Tuning a nanobody against a DNA polymerase III delta subunit domain

The target was a DNA polymerase III delta subunit C-terminal domain-containing protein from Lachnospiraceae: MNRISSYKLEISDYLDIMVVWFRDVLLYKATRDVDVVVFKEELDSIREQARKSSYEGIQLIITSFDRAKERLKANVNFELVMELLFLTIQEN

The starting binder was a nanobody of 122 residues: QVQLVESGGGSVQAGGSLRLSCAASGSISNILGMGWYRQAPGKQRELVAAIYTFGVLKYADFVKGRFTISRDNAKNTVYLQMNSLKPEDTAVYYCKAIPINEGNGDELDDYWGQGTQVTVSS

A model of the two together, with the target as the first chain:
Amino acid sequence: MNRISSYKLEISDYLDIMVVWFRDVLLYKATRDVDVVVFKEELDSIREQARKSSYEGIQLIITSFDRAKERLKANVNFELVMELLFLTIQEN
Amino acid sequence: QVQLVESGGGSVQAGGSLRLSCAASGSISNILGMGWYRQAPGKQRELVAAIYTFGVLKYADFVKGRFTISRDNAKNTVYLQMNSLKPEDTAVYYCKAIPINEGNGDELDDYWGQGTQVTVSS
């Protein structure tokens, strides 16, 4: 399997995992209920992100992961897609 | 403002089934999810089930797989399918909307329905 093909498979899986993590942040911020959190071992990091980010910021981050996955499926340049995604995370 | 209307309650024999509905209207953009609570005479109101965005679900331990919460996004309606009903499930069942809290965690008024009676006979 060539390196480009390997990156597409791995990055899609990583994007899915990161989306779940940010969903945990959103739901924890709204409910403060650890039982709705998937990444219970990451709770301290989830609490800190929930403190730092607004509801709108977290929702924008989650939407940006969906957009990044669509662009990668459409063969948009990998580095461009990831740079735009990371900027969104940093700004929110 | 969010308005919640419950329906589907009634009387049933033990082992029977009921399906509750809760229709939401009004300013629903601030709602992360919806849930069902119940209150039996002389008892505190307790969570039964909740459904959040992203398909995240929570059930009380006493449900033990007997109840299923679901949502119809097109109708802004949440359902509670209650199977294998027991006399101890007799209560008024309330729908609750779970709001998003903007800012420093200030408390908001809960959005509750008027309740629907469920009665399970032996």

The site was mostly helical. The target offered a hydrophobic patch (L26, L27, A30, V36 and I62), an acidic pair (D33 and D35), the basic R23 and K29, and a stretch including S54, Y55, E56 and Q59. The nanobody initially engaged it through Y52, F54, V56 and K58 in CDR2, helped by L32 in CDR1 and I100 in CDR3. Residues are numbered sequentially along each chain, not by an antibody scheme.

Binding was never measured, and every structure and outcome here came from computational prediction. Each round mutated the working design, meaning the best one so far.

Round 1. F54L+V56S+I100T changed the binder's F54, which lay against target R23, L26 and I62, along with V56, against L27 and V36, and I100, against Y55. Computed binding went down sharply. The variant could not be placed reliably on the target. All three side chains had shrunk and two had become polar, so lost hydrophobic contact was a likely cause.

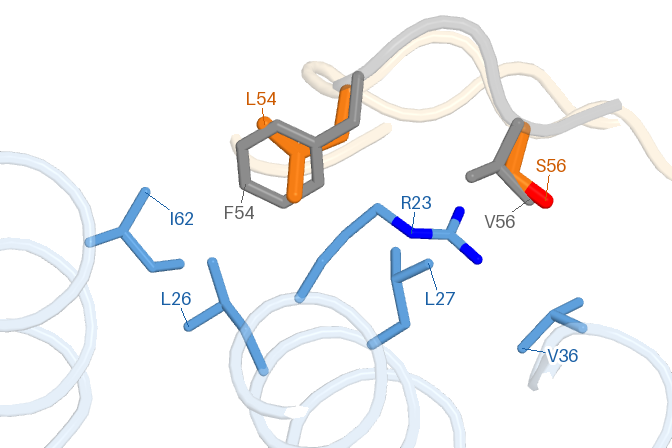
F54L and V56S near target R23, L26, L27, V36 and I62, with old side chains gray, new ones orange and target residues blue. Only one of the repeated predictions is pictured each time, with dashes for its possible hydrogen bonds; the text follows the consensus of the predictions, so the two can differ.

Round 2. Y52N+F54L+K58F altered F54 again, together with Y52, which rested on target L27, T31 and V36, and K58, which formed salt bridges with target D33 and D35. The modelled interface deteriorated badly, leaving no dependable binding geometry. Giving up two contacting rings and a complementary charge probably removed too much at once.

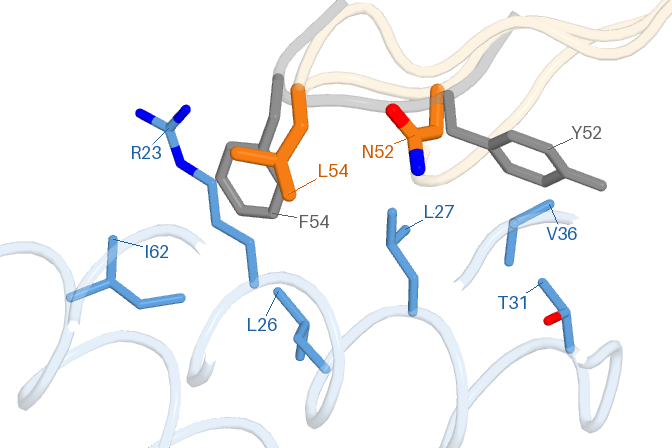
F54L and Y52N beside target R23, L26, L27, T31, V36 and I62.

Round 3. L32Y+K58R+G105D replaced a leucine touching target L26, the salt-bridging lysine and a CDR3 glycine with no regular partner. This variant was predicted to bind more weakly. Its placement was uncertain, so the effects of added bulk and added negative charge could not be separated.

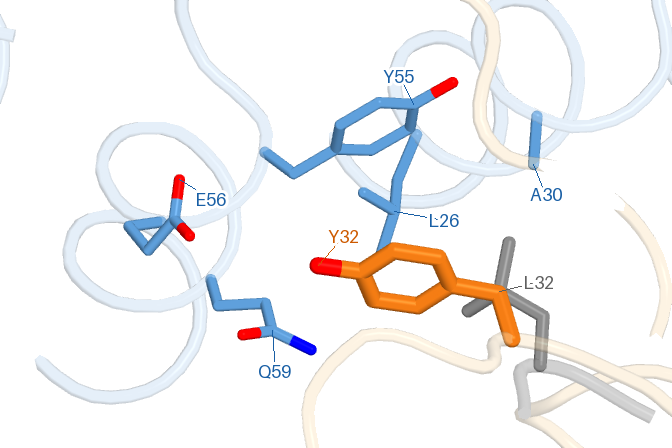
L32Y among target L26, A30, Y55, E56 and Q59.

Round 4. In F54Q+N101Y+E102W, the ring on the hydrophobic patch changed along with two CDR3 residues: N101 had no lasting contact, and E102 only grazed target E56. Computed binding went down, and no clear arrangement emerged. The new CDR3 aromatics may have been unable to offset a polar residue at 54.

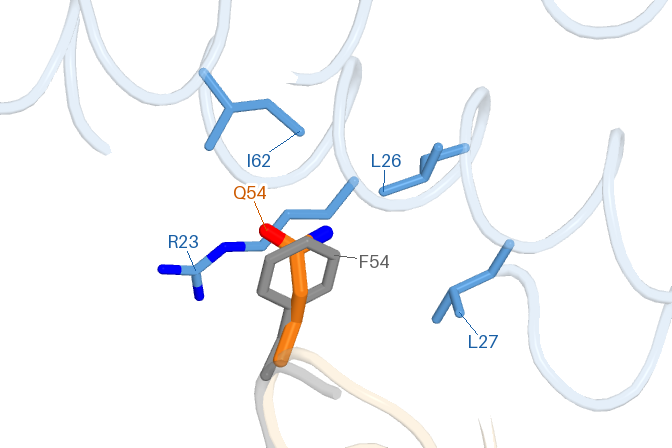
F54Q with target R23, L26, L27 and I62.

Round 5. L32S+Y52I+F54W reshaped three binder side chains that together covered target L26, L27 and their surroundings. The modelled interface deteriorated. No trustworthy contacts were available, but isoleucine and tryptophan, though hydrophobic, may have fitted poorly, and serine offered L26 little to rest against.

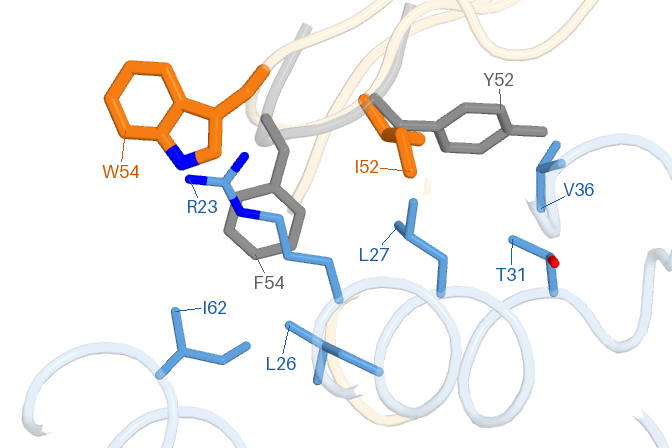
F54W and Y52I near target R23, L26, L27, T31, V36 and I62.

Round 6. N101L+G105S changed two CDR3 residues, neither in consistent contact with the target. Computed binding went up, and both mutations entered the working design. S105 made a backbone-to-backbone hydrogen bond with target Y55 and leaned on E56, while L101 found no regular partner. Serine is less flexible than glycine and may have steadied the loop, although neither mutation was tested alone.

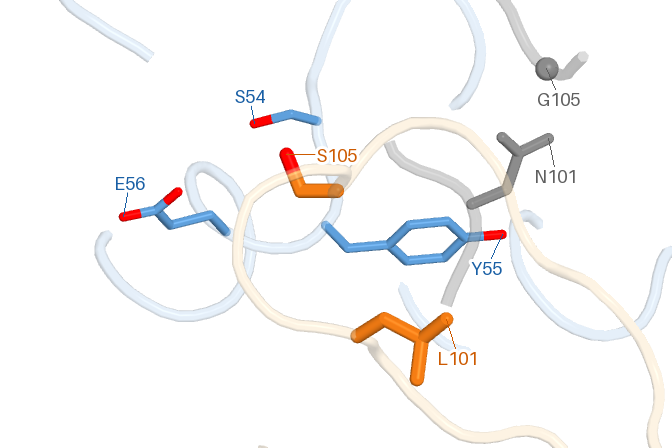
G105S and N101L with target S54, Y55 and E56.

Round 7. T53V exchanged a hydroxyl for a methyl group at a CDR2 position that brushed target L26 and L27. The variant was predicted to bind more tightly and became the working design. V53 touched those leucines just as lightly, and the binder's S105 lost its backbone bond to target Y55. A nonpolar group probably suited the edge of this oily patch better.

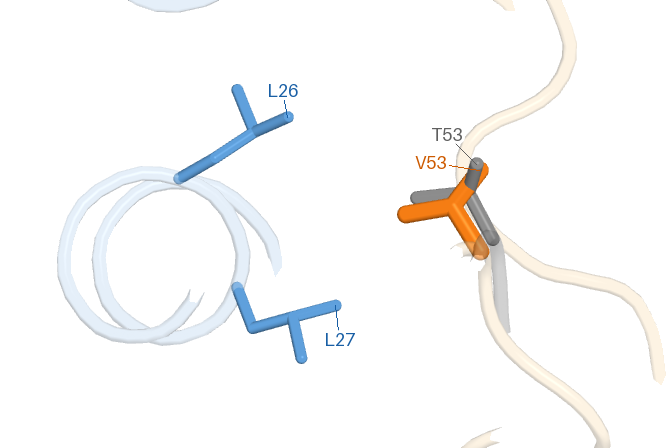
T53V beside target L26 and L27.

Round 8. K58R, on its own, replaced the lysine paired with target D33 and D35. Computed binding fell steeply, and the nanobody had no convincing position. Since the positive charge remained, the likely difficulty was arginine's longer reach or its broad, flat tip.

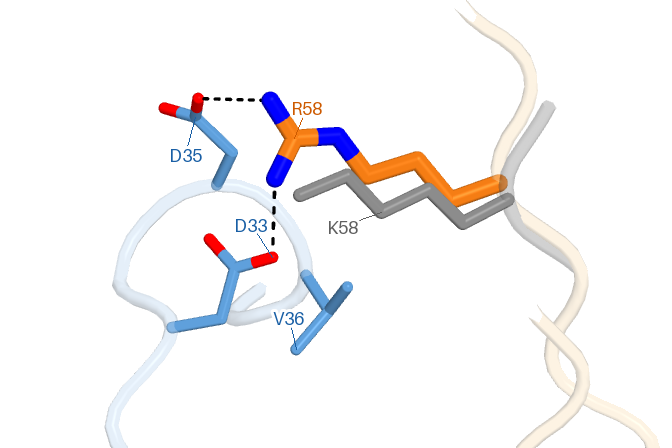
K58R with target D33, D35 and V36.

Round 9. Y52F+S105G removed the hydroxyl from the ring lying on target L27, T31 and V36, and reverted the serine that by then hydrogen-bonded to target E56. Much weaker binding was predicted, with no reliable structure for the complex. The missing hydroxyl, a looser CDR3 or both could have been responsible.

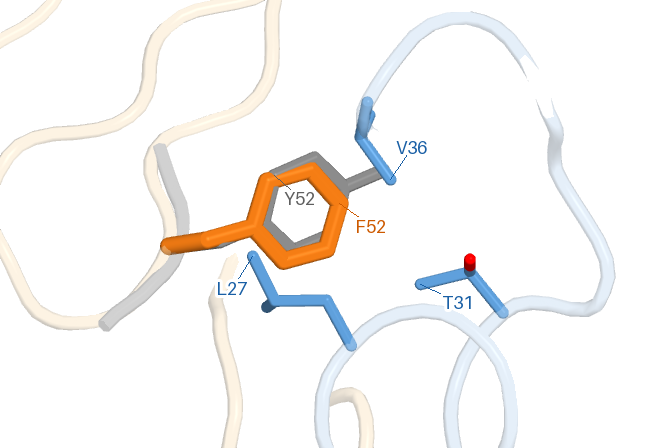
Y52F near target L27, T31 and V36.

Round 10. F54Y+K58R+D106N involved the binder's F54, then against target R23, L26, L27 and I62, the salt-bridging K58, and D106, which skimmed target S54 and Y55. The modelled interface deteriorated. R58 retained both salt bridges, but Y54 lacked the L27 contact, N106 had no stable partner, and binder N30 lost a hydrogen bond to target Q59. These small losses may have added up.

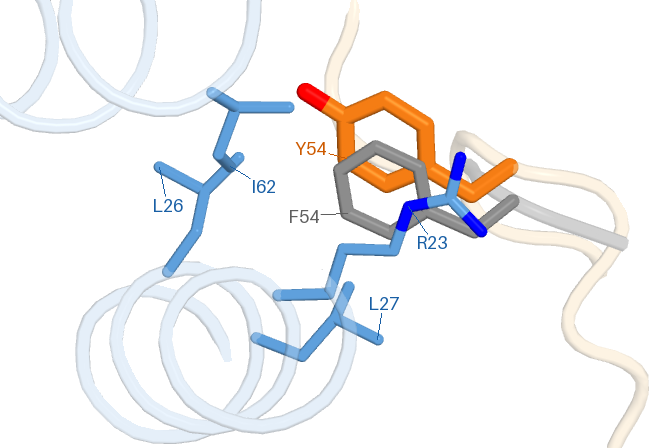
F54Y with target R23, L26, L27 and I62.

Round 11. F54Y+D106N+E107A repeated the mutations at the hydrophobic patch and near target S54, and also replaced E107, which had no persistent contact. Computed binding dropped a long way. Y54 again missed target L27, N106 settled against S54, and A107 stayed unengaged. These modest contact changes did not explain so large a drop.

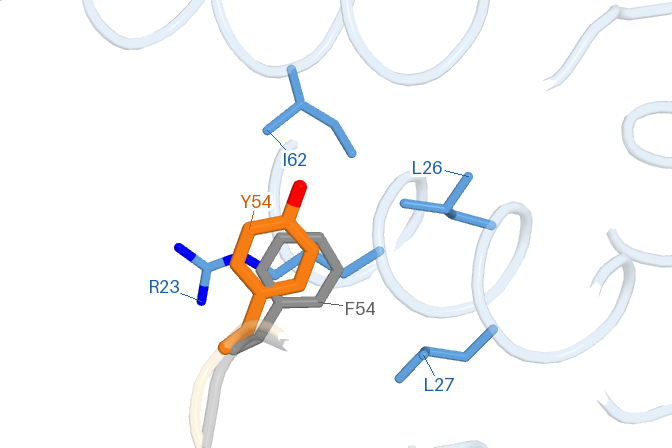
F54Y beside target R23, L26, L27 and I62.

Round 12. K58R+D110E preserved charge both at the lysine facing the target's acidic pair and at a CDR3 aspartate without a regular partner. The variant was predicted to bind far more weakly and could not be positioned with confidence. K58R had behaved similarly alone, making it the likelier cause.

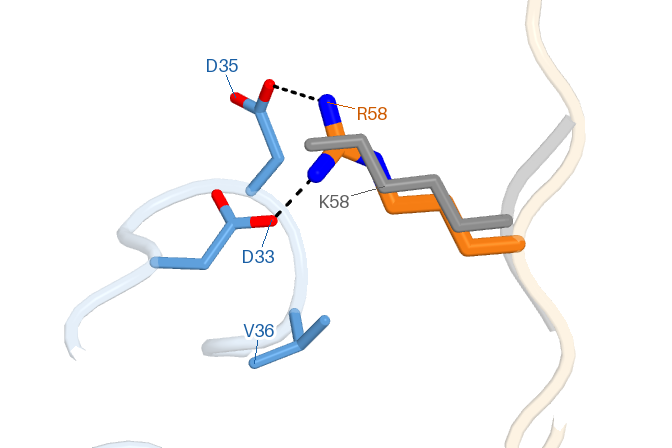
K58R near target D33, D35 and V36.

Round 13. V53D placed an acid where the binder's valine lightly touched target L26 and L27. The modelled interface deteriorated severely, with no credible arrangement left. A carboxylate is costly to take out of water beside leucines, which would fit the order seen here: valine, then threonine, then aspartate.

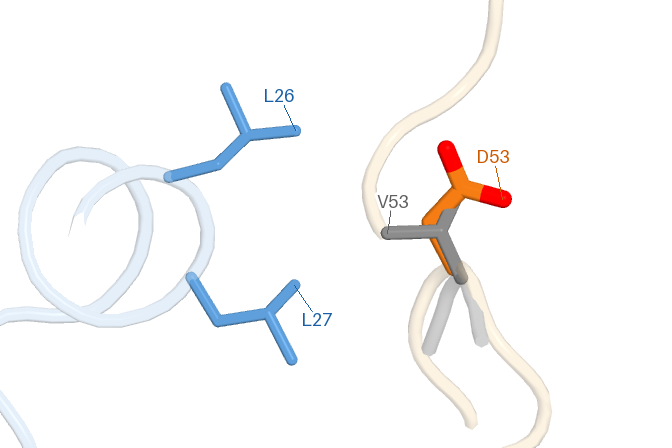
V53D with target L26 and L27.

Round 14. F54Y+K58R combined mutations of the ring on the hydrophobic patch and the lysine at the acidic pair. Computed binding went down greatly. Y54 kept target R23, L26 and I62 but not L27, while R58 bridged both aspartates and pressed against D35. Intact salt bridges were evidently not enough. Round 10 had lost less with D106N added, suggesting that mutation was not always harmful.

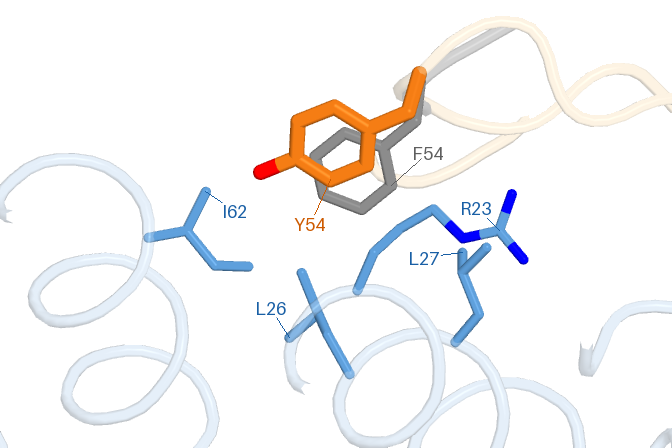
F54Y among target R23, L26, L27 and I62.

Round 15. F54W+K58Y+L108N changed the same two CDR2 contacts and the CDR3 leucine that sat against target A30 and Y55. Predicted binding was much weaker, and the geometry was unresolved. Plausible costs included an oversized ring, the loss of charge pairing and a polar side chain at a hydrophobic contact.

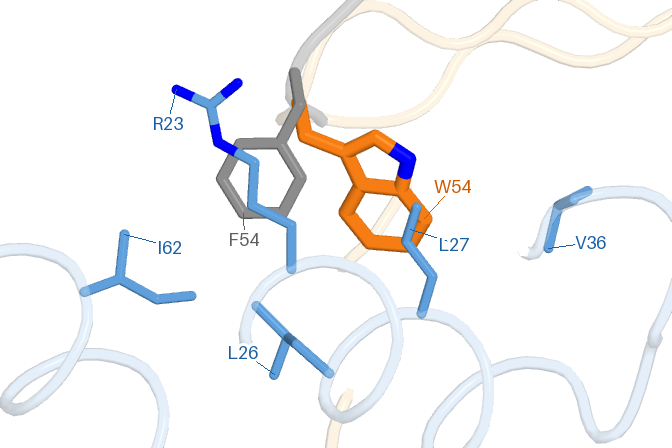
F54W near target R23, L26, L27, V36 and I62.

Round 16. N30D+F54Y+K58N altered the CDR1 asparagine hydrogen-bonded to target Q59, as well as the patch-covering F54 and salt-bridging K58. Computed binding fell heavily, with no dependable placement. Removing a positive charge and adding a negative one probably suited the target's acidic residues poorly.

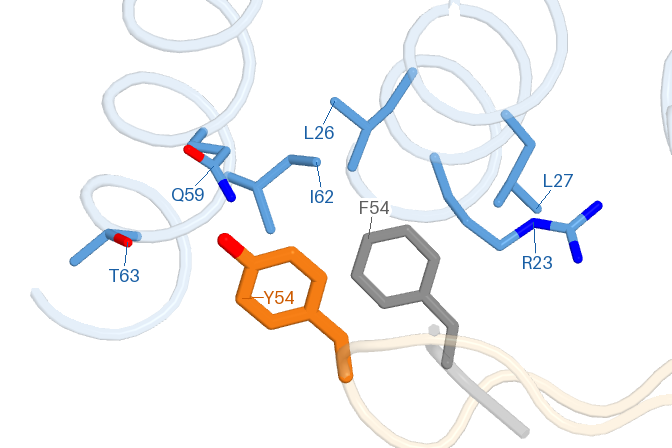
F54Y with target R23, L26, L27, Q59, I62 and T63.

Round 17. F54Y+P99L+E107A changed the ring against target R23, L26, L27 and I62, plus two CDR3 residues lacking steady contacts. The modelled interface improved, and all three mutations joined the working design. Y54 rested on just R23 and L26, L99 had no regular partner, and A107 grazed target Y55. Binder I100 gained contact with target Q59 as N30 lost its hydrogen bond there. Replacing proline may have let CDR3 settle differently, but round 11, which shared the other two mutations, also carried D106N, so P99L was not isolated.

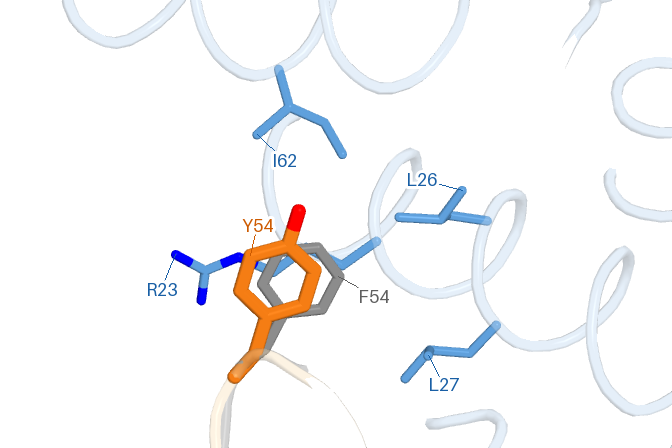
F54Y near target R23, L26, L27 and I62.

Round 18. Y54L+I98N+A107V replaced the ring on target R23 and L26, and two CDR3 residues that just reached target A30 and Y55, respectively. The variant was predicted to bind much more weakly. L54 added target L27, N98 still brushed A30, and V107 had no lasting contact. Binder V53 gained packing against L26, but L32 lost it, and Y52 lost L27 and V36. The nanobody may have shifted at the expense of established contacts.

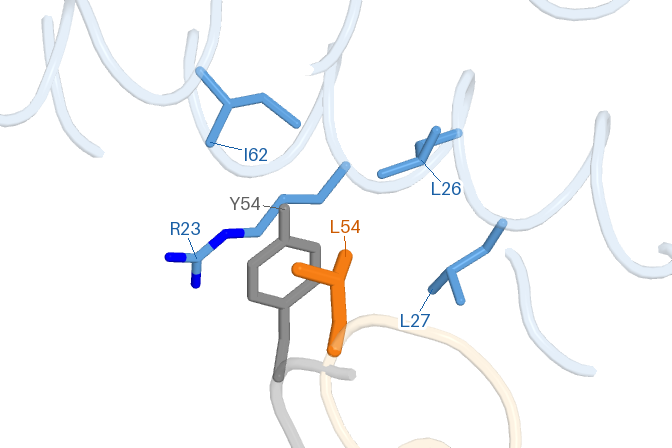
Y54L with target R23, L26, L27 and I62.

Round 19. Y52F+V53S+I100L mutated the tyrosine on target L27, T31 and V36, the valine skimming L27, and the isoleucine against Y55 and Q59. The modelled interface deteriorated drastically, and no reliable contacts could be read. Serine fitted the pattern of polar residues faring poorly at 53, though either other mutation could have contributed.

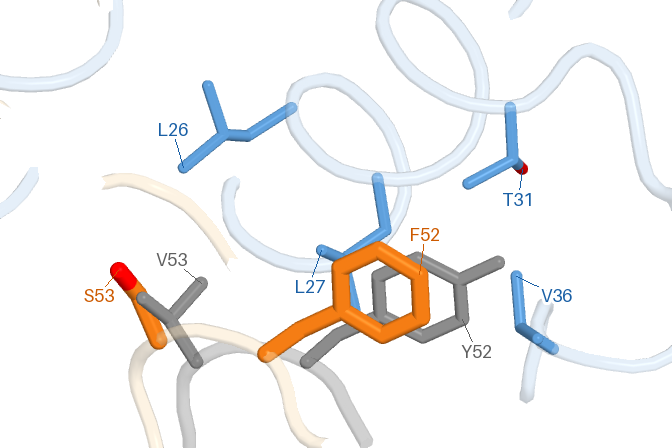
Y52F and V53S beside target L26, L27, T31 and V36.

The best design overall came from round 17. It carried T53V+F54Y+P99L+N101L+G105S+E107A and was predicted to bind far more tightly than the start, with a confidently modelled interface: QVQLVESGGGSVQAGGSLRLSCAASGSISNILGMGWYRQAPGKQRELVAAIYVYGVLKYADFVKGRFTISRDNAKNTVYLQMNSLKPEDTAVYYCKAILILEGNSDALDDYWGQGTQVTVSS

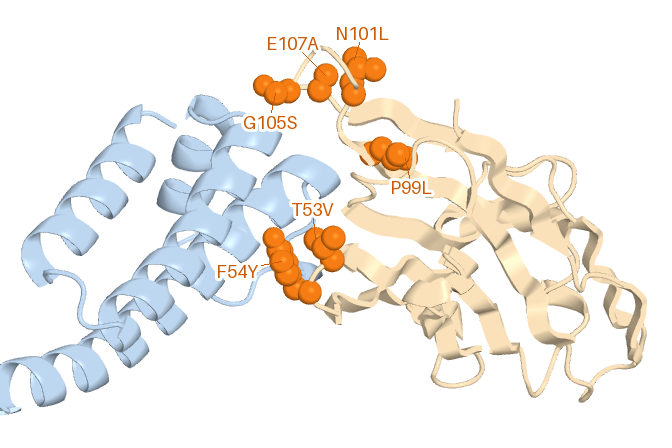
The final complex, with the target pale blue, the binder pale orange and side chains differing from the start as orange spheres.

The predictions favored a binder that covered the target's hydrophobic patch and met its acidic pair with lysine. In CDR2, that meant Y52 and V56 over target L27 and V36, nonpolar V53 beside them, phenylalanine or tyrosine at 54 against R23 and L26, and K58 at D33 and D35. Tyrosine at 54 was part of a gain only alongside P99L and E107A. Around target Y55, the favored design placed the aliphatic L32, I100 and L108, while its D106 formed a salt bridge with target K29 and rested on S54.

The clearest things to avoid, each tested alone, were aspartate at 53 and arginine at 58. Every variant that replaced Y52 or K58, or put leucine, glutamine or tryptophan at 54, also had lower computed binding, although most carried several mutations. The predicted gains came from keeping the chemistry of the central contacts while adjusting their edges and the CDR3 loop.